Researcher: The target is MLP-like protein 423 from Pentapetalae.

Target sequence: MASSGKLEVDVAIKSGAKKFWDNIRDSTTLFPKAFPDQYKSIEILQGDGKAAGSIRLFTYAEGSPLVKLSKERIDTVDEAKMEVSYSVIEGDLLKYYKMFKATIAVTPKGDGKLGEMDVRV

Starting minibinder: MERRRRPPPKALLYPVRRMADLIERLAKDDDSDDEATVKFSFEFADIFSDVDREEILKEIKEFLKEDDVVVKSVRLEYEDGVVEFPRSESRSR

Modelled complex:
């Protein structure tokens, strides 16, 4: 009685890939401080909160009566490709989904366009 | 027996909304010389099998329109088909 689904969203942003990636990778400490209206707390339950195998507990602020808690395991991290994946292992989403996984991947657009070209050297 | 529970489409919107808001707030820094693409994806096994995929896609598109983010594509795939934006059935002329 379950149906498998996949949702993919591609978004262009006006920001450097590495800068965005670093913010995602520092999310355990950054998000509750920078976005307290969305993240009440992110607690490390296992591991260091960044490496694969880490388990974190997200407590969301109000505004979402359906999803207030999410316990998530970091499944894979590829720093060179700027890609990370997570599984929801406990929490409100599992009231609706037998399994729920997420992946974030950040790709630079073009070659970074430094603005200066080192042609003379 | 009877009535199926119908919460699932709205539940998916919550992680989408959080991700889109994160993207907007994290990417609003300065400049325009640097650009990137963020792909975020969710894989799930729905407890109920009768989901209105077009409604889900419609709501995702509507939510993402409000952000300062340029959405390049949204693709929702279930076992029996896919719905997406921009439409790949553009081949069905």
């Amino acid at each position: 009685m379950a149906s498998s689904g996949k949702l993919e969203v591609d978004v262009a942003i006006k920001s450097g890939a590495k800068k965005f990636w670093d913010n995602i990778r520092d999310s355990t400490t950054l998000f509750p401080k920078a976005f307290p209206d969305q993240y009440k707390s992110i607690e490390i339950l296992q591991g260091d909160g960044k490496a694969a195998g880490s388990i974190r507990l997200f407590t969301y602020a109000e505004g979402s009566p359906l999803v207030k808690l999410s316990k998530e395991r970091i499944d894979t991290v590829d720093e060179a490709k700027m890609e990370v994946s997570y599984s929801v292992i406990e929490g409100d989403l599992l009231k609706y989904y037998k399994m729920f996984k997420a992946t974030i991947a950040v790709t630079p657009k073009g070659d970074g366009k430094l603005g200066e070209m080192d042609v003379r050297v | 027996m009877e009535r199926r529970r119908r919460p699932p489409p709205k539940a998916l919107l919550y992680p989408v909304r959080r991700m889109a808001d994160l993207i907007e707030r994290l990417a609003k820094d300065d400049d325009s010389d640097d650009e990137a693409t963020v792909k975020f994806s969710f894989e799930f096994a729905d407890i109920f099998s009768d989901v209105d995929r077009e409604e889900i896609l419609k709501e995702i598109k509507e939510f993402l329109k409000e952000d300062d983010v340029v959405v390049k594509s949204v693709r929702l795939e279930y076992e029996d088909g896919v719905v997406e934006f921009p439409r790949s059935e553009s081949r069905s002329r």

Modeller: All structures and binding outcomes here are computed, not measured.

Researcher: The first round mutates the binder with Y14A/S73V. What happens?

Modeller: Y14, in the first helix, rests against the target's S64–V67 loop, while S73, in the second strand, hydrogen-bonds to target D10. The pair is predicted to weaken binding. A14 has no steady contact, and V73 keeps the backbone bond but lacks a hydroxyl for D10. Either loss could be responsible.

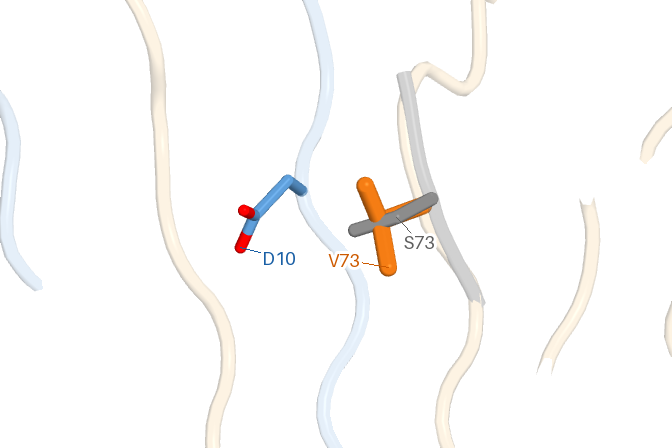
Binder S73V beside target D10, with the old side chain gray, the new one orange and target residues blue. In every panel, a dashed line is a polar contact in that particular model; some don't hold up in repeat predictions, and the text doesn't count them.

Researcher: What about R18Y?

Modeller: R18, also in the first helix, lies against target Y60. The mutation is predicted to be tolerated, without displacing the incumbent, our best design so far. Tyrosine keeps that contact and hydrogen-bonds to target S64, so a positive charge seems dispensable here.

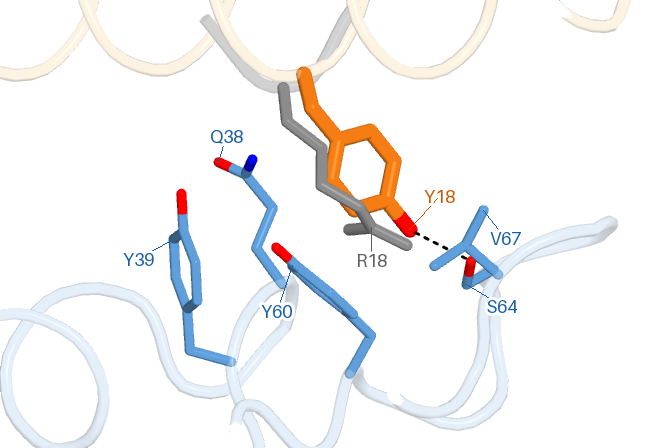
R18Y with target Q38, Y39, Y60, S64 and V67.

Researcher: And R25K/Y78H?

Modeller: Helical R25 touches target F35 and forms a salt bridge with D37. Y78, in the second strand, covers target S3–G5. This variant underperforms in silico. Lysine stays against F35 but loses the bridge, and the smaller histidine only grazes S4 and G5. Both may contribute.

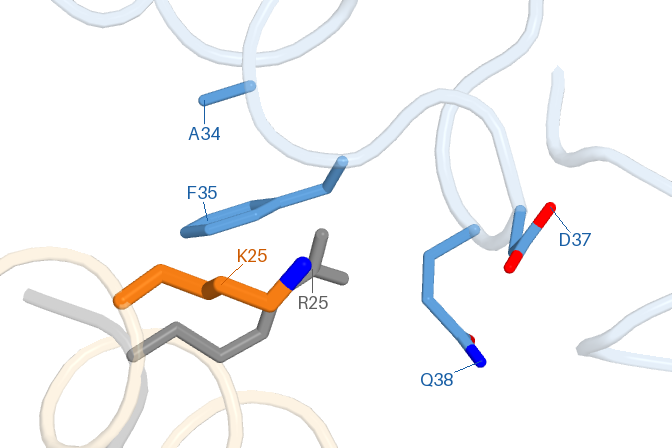
R25K with target A34, F35, D37 and Q38.

Researcher: What does A11E do?

Modeller: A11 sits in the first helix against target Y96. The modelled interaction is about as strong as before. Glutamate meets target P65 and L66 instead, while binder L12 takes over Y96, apparently trading one set of contacts for another.

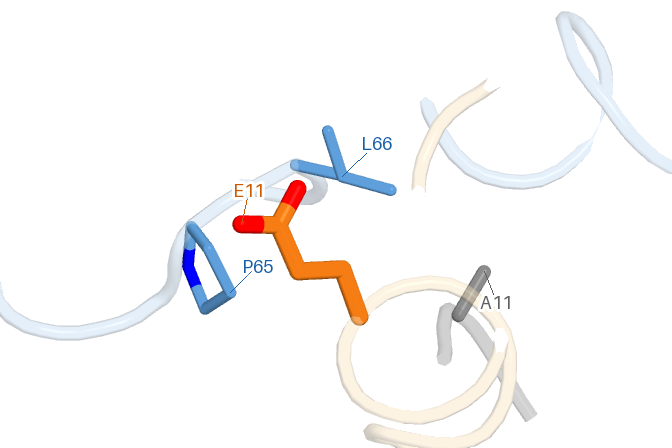
A11E near target P65 and L66, with the old binder overlaid on the new pose.

Researcher: How does V71K/E77Q fare?

Modeller: Both are in the second strand, where V71 brushes target V9–V11 and E77 makes a backbone bond with target K6. The calculation disfavors the pair. Q77 keeps that bond, and K71 only skims D10. Removing a negative charge near K6, or a strand-friendly valine, might matter, but the contacts give no clear explanation.

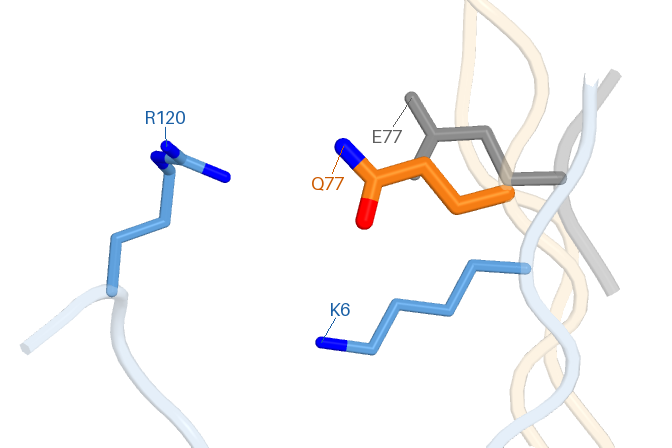
E77Q with target K6 and R120.

Researcher: Next is A36K/A45V.

Modeller: In the first strand, A36 touches target I13 and A17 and bonds to the I13 and S15 backbone. A45 pairs with the backbone of target K98 and M99. Predicted binding is essentially unchanged. Lysine reaches target G16 and P108 and hydrogen-bonds to the K14 and S15 backbone, though its own backbone bond to S15 goes. Valine adds packing against K98 and M99. Both sites seem to have spare room.

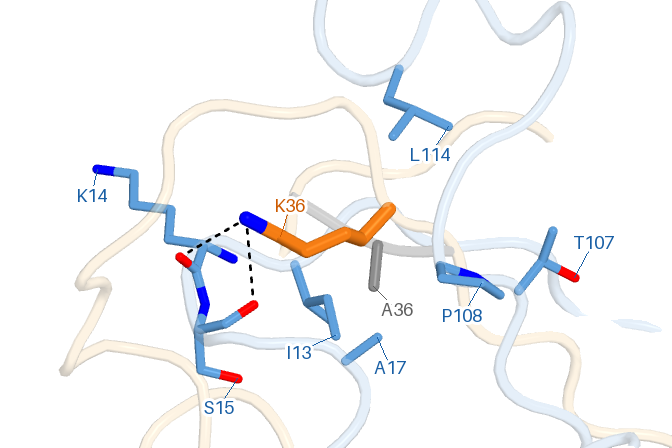
A36K with target I13, K14, S15, A17 and P108.

Researcher: What about R18V/L26Q?

Modeller: R18 contacts target Y60, and L26, further along the helix, nestles against target F20, N23 and F35. The modelled interaction gets weaker. V18 meets target F35, Q38 and Y39, while Q26 is left with K19. Polar glutamine probably suits the aromatic patch poorly, although losing Y60 could also count.

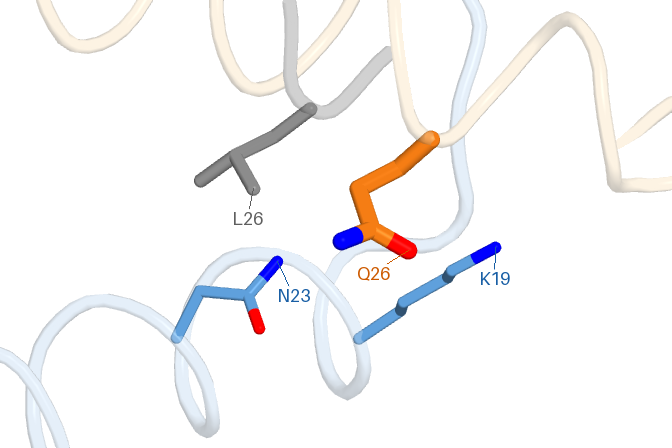
L26Q near target K19 and N23, with the old binder overlaid on the new pose.

Researcher: And E35I?

Modeller: E35, at the start of the first strand, lies against target K109 and bonds to its backbone. The mutation is favored by the calculation and gives a new incumbent. Isoleucine keeps both interactions and adds target K14. Lysine side chains have long hydrocarbon stems, which isoleucine may cover well, and its branched shape suits a strand.

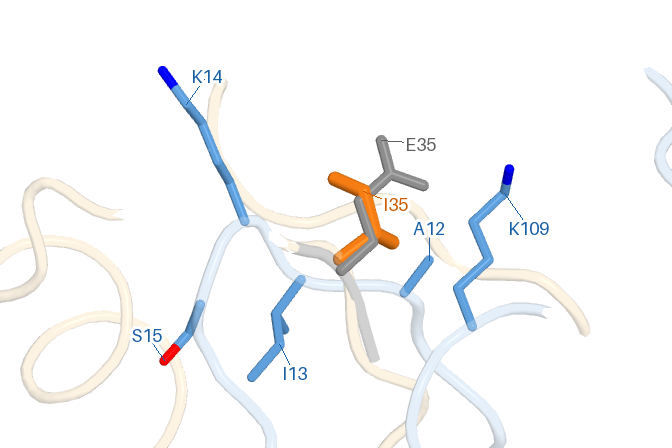
E35I with target A12, I13, K14, S15 and K109.

Researcher: With I35 in place, what does F42P/L76A do?

Modeller: F42, in the first strand, bonds to the backbone of target L7 and fits among L7, F100 and A102. L76 touches L7 from the second strand. The pair is predicted to be severely damaging. Proline loses A102, and alanine loses L7. Hydrophobic packing likely suffers, and proline, lacking a backbone NH, may also strain the strand, though a bond to L7 survives.

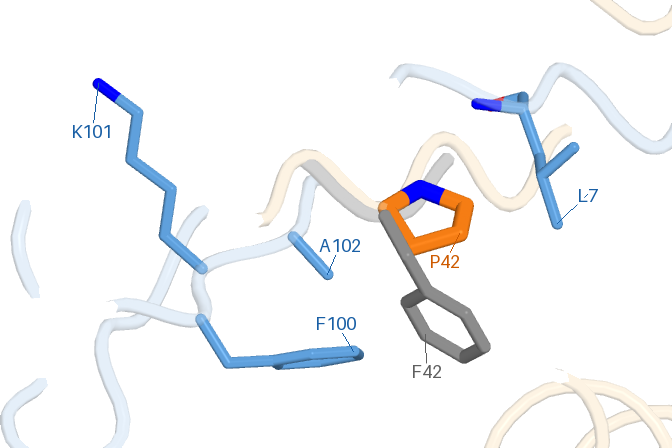
F42P with target L7, F100, K101 and A102.

Researcher: How about A36I?

Modeller: In the incumbent, A36 touches target A17 and bonds to the I13 backbone. The calculation shows no real change, so alanine stays. Isoleucine extends to target I13, S15, G16, F20 and P108, but these extra contacts bring no evident benefit here.

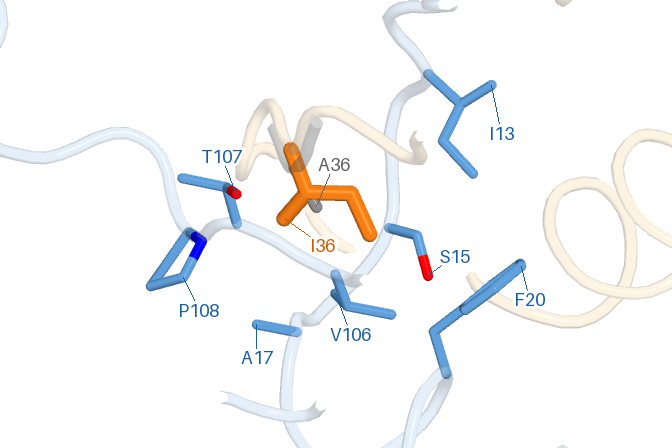
A36I with target I13, S15, A17, F20 and P108.

Researcher: And V74A?

Modeller: V74, in the second strand, leans on target V9. Alanine is predicted to be tolerated, and the incumbent stands. It still touches V9, and binder I60 now does too, perhaps making up for the lost bulk.

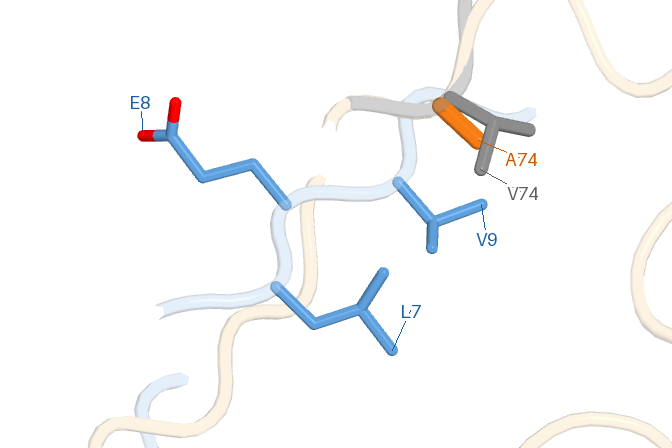
V74A with target L7, E8 and V9.

Researcher: What does K39R do?

Modeller: K39, in the first strand, touches target D10 and bonds to the A105 backbone. The variant performs about the same in silico and is not kept. Arginine's broad charged tip forms salt bridges with target E8 and D10, though competition from water may limit their value.

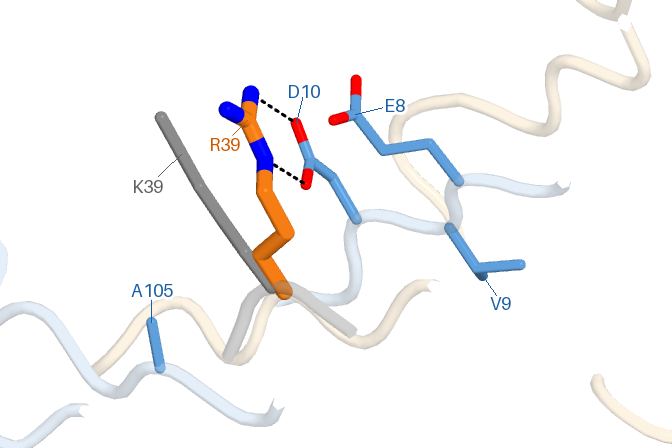
K39R with target E8, V9, D10 and A105.

Researcher: What if the two are combined as A36I/K39R?

Modeller: The starting points are again A36 against target A17 and K39 against target D10. Together they are predicted to strengthen binding, and this becomes the incumbent. I36 fits among target I13, S15, A17 and F20, while R39 bridges E8 and D10. Neither sufficed alone, so two small contributions along the same strand may be adding up.

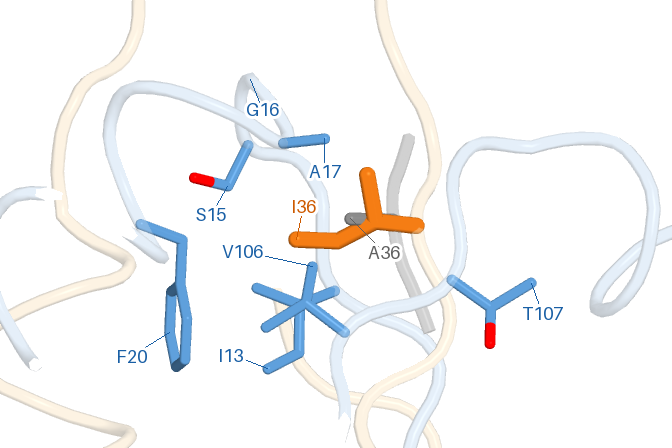
A36I with target I13, S15, A17 and F20.

Researcher: On that background, what about P7E/F42Y?

Modeller: P7, in the loop before the first helix, has no steady target contact. F42 still sits among target L7, F100 and A102. The pair is disfavored by the calculation. E7 also makes no lasting contact, and Y42 keeps the same neighbours. Burying a hydroxyl could be costly, but this round cannot separate the mutations.

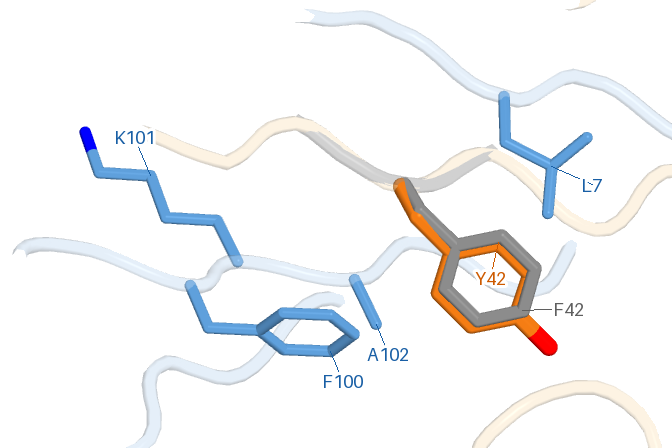
F42Y, from the P7E/F42Y pair, with target L7, F100, K101 and A102.

Researcher: And F42Y alone?

Modeller: It replaces the same phenylalanine against target L7, F100 and A102, and the modelled interaction gets much weaker. Tyrosine retains those contacts, but its hydroxyl probably fits badly in such nonpolar surroundings. Why the penalty is smaller alongside P7E is unclear.

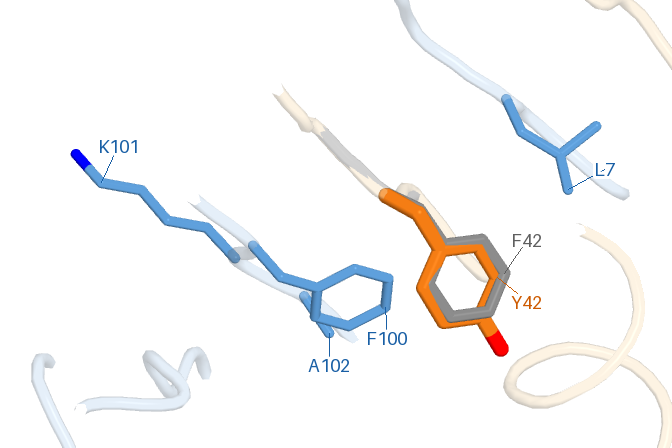
F42Y alone with target L7, F100, K101 and A102.

Researcher: How does P8A fare?

Modeller: P8, also ahead of the first helix, has no stable contact with the target. The mutation is predicted to weaken binding. Alanine makes none either, while the helix loses contacts with target Q38, Y60 and Y97. Proline's stiffness might help position the helix, but the same losses accompany F42Y, so that is uncertain.

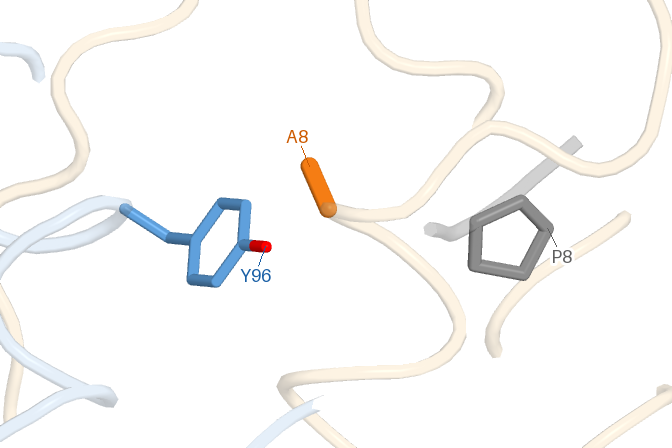
P8A near target Y96, with the old binder overlaid on the new pose.

Researcher: What about D30L/S92V?

Modeller: D30, in the loop after the first helix, just brushes target K14, and S92, in the tail, has no steady contact. The pair underperforms in silico. Neither new residue engages the target, so the contacts explain little. Exposing hydrophobic side chains without a partner may be unfavorable.

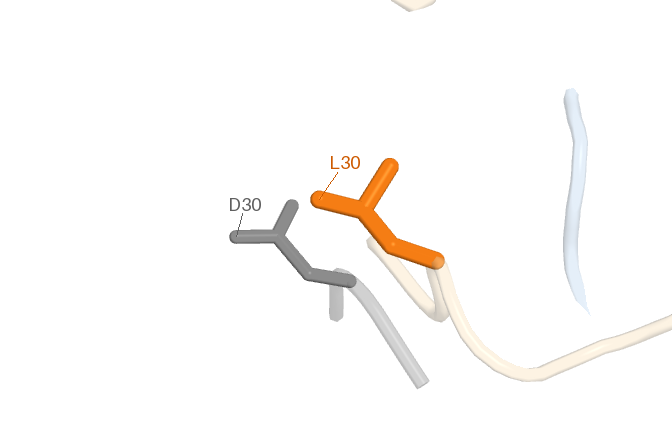
Binder D30L, with no target residue close enough to be drawn.

Researcher: Which design is best overall?

Modeller: The one carrying E35I/A36I/K39R, which outperforms the start in silico and has a confidently predicted interface.

Final sequence: MERRRRPPPKALLYPVRRMADLIERLAKDDDSDDIITVRFSFEFADIFSDVDREEILKEIKEFLKEDDVVVKSVRLEYEDGVVEFPRSESRSR

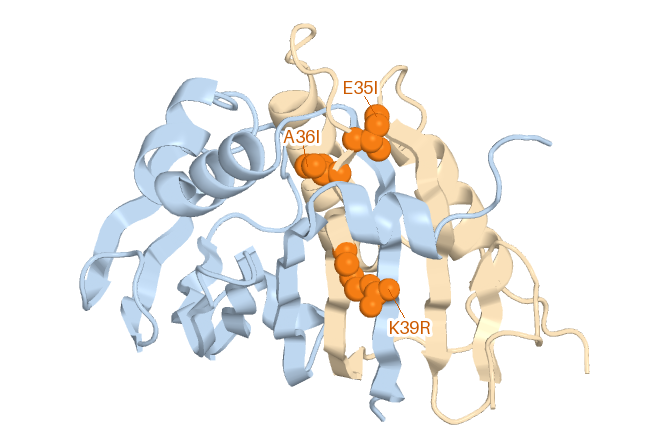
The final complex, with the target pale blue, the binder pale orange and side chains that differ from the start as orange spheres.

Researcher: So what does this target want from a binder?

Modeller: The predictions favor extensive backbone pairing, with binder residues 35–46 running between target strands and the binder's second strand following target K6–A12. They favor isoleucine at binder position 35, between target K14 and K109. Isoleucine at 36, near target F20, helps when combined with arginine at 39, facing target E8 and D10. Position 42 is the clearest constraint, preferring phenylalanine against target L7, F100 and A102, where even tyrosine is strongly disfavored.

On evidence from paired mutations only, they also favor keeping the binder's aromatic Y14 and Y78, hydrophobic L26 and L76, and R25 for its salt bridge to target D37. Binder positions 11, 18, 45 and 74 accept some substitutions. The calculations argue against replacing binder P8 with alanine and, more tentatively, against proline in the pairing strand, polar groups in nonpolar patches and hydrophobic loop residues with nothing to touch.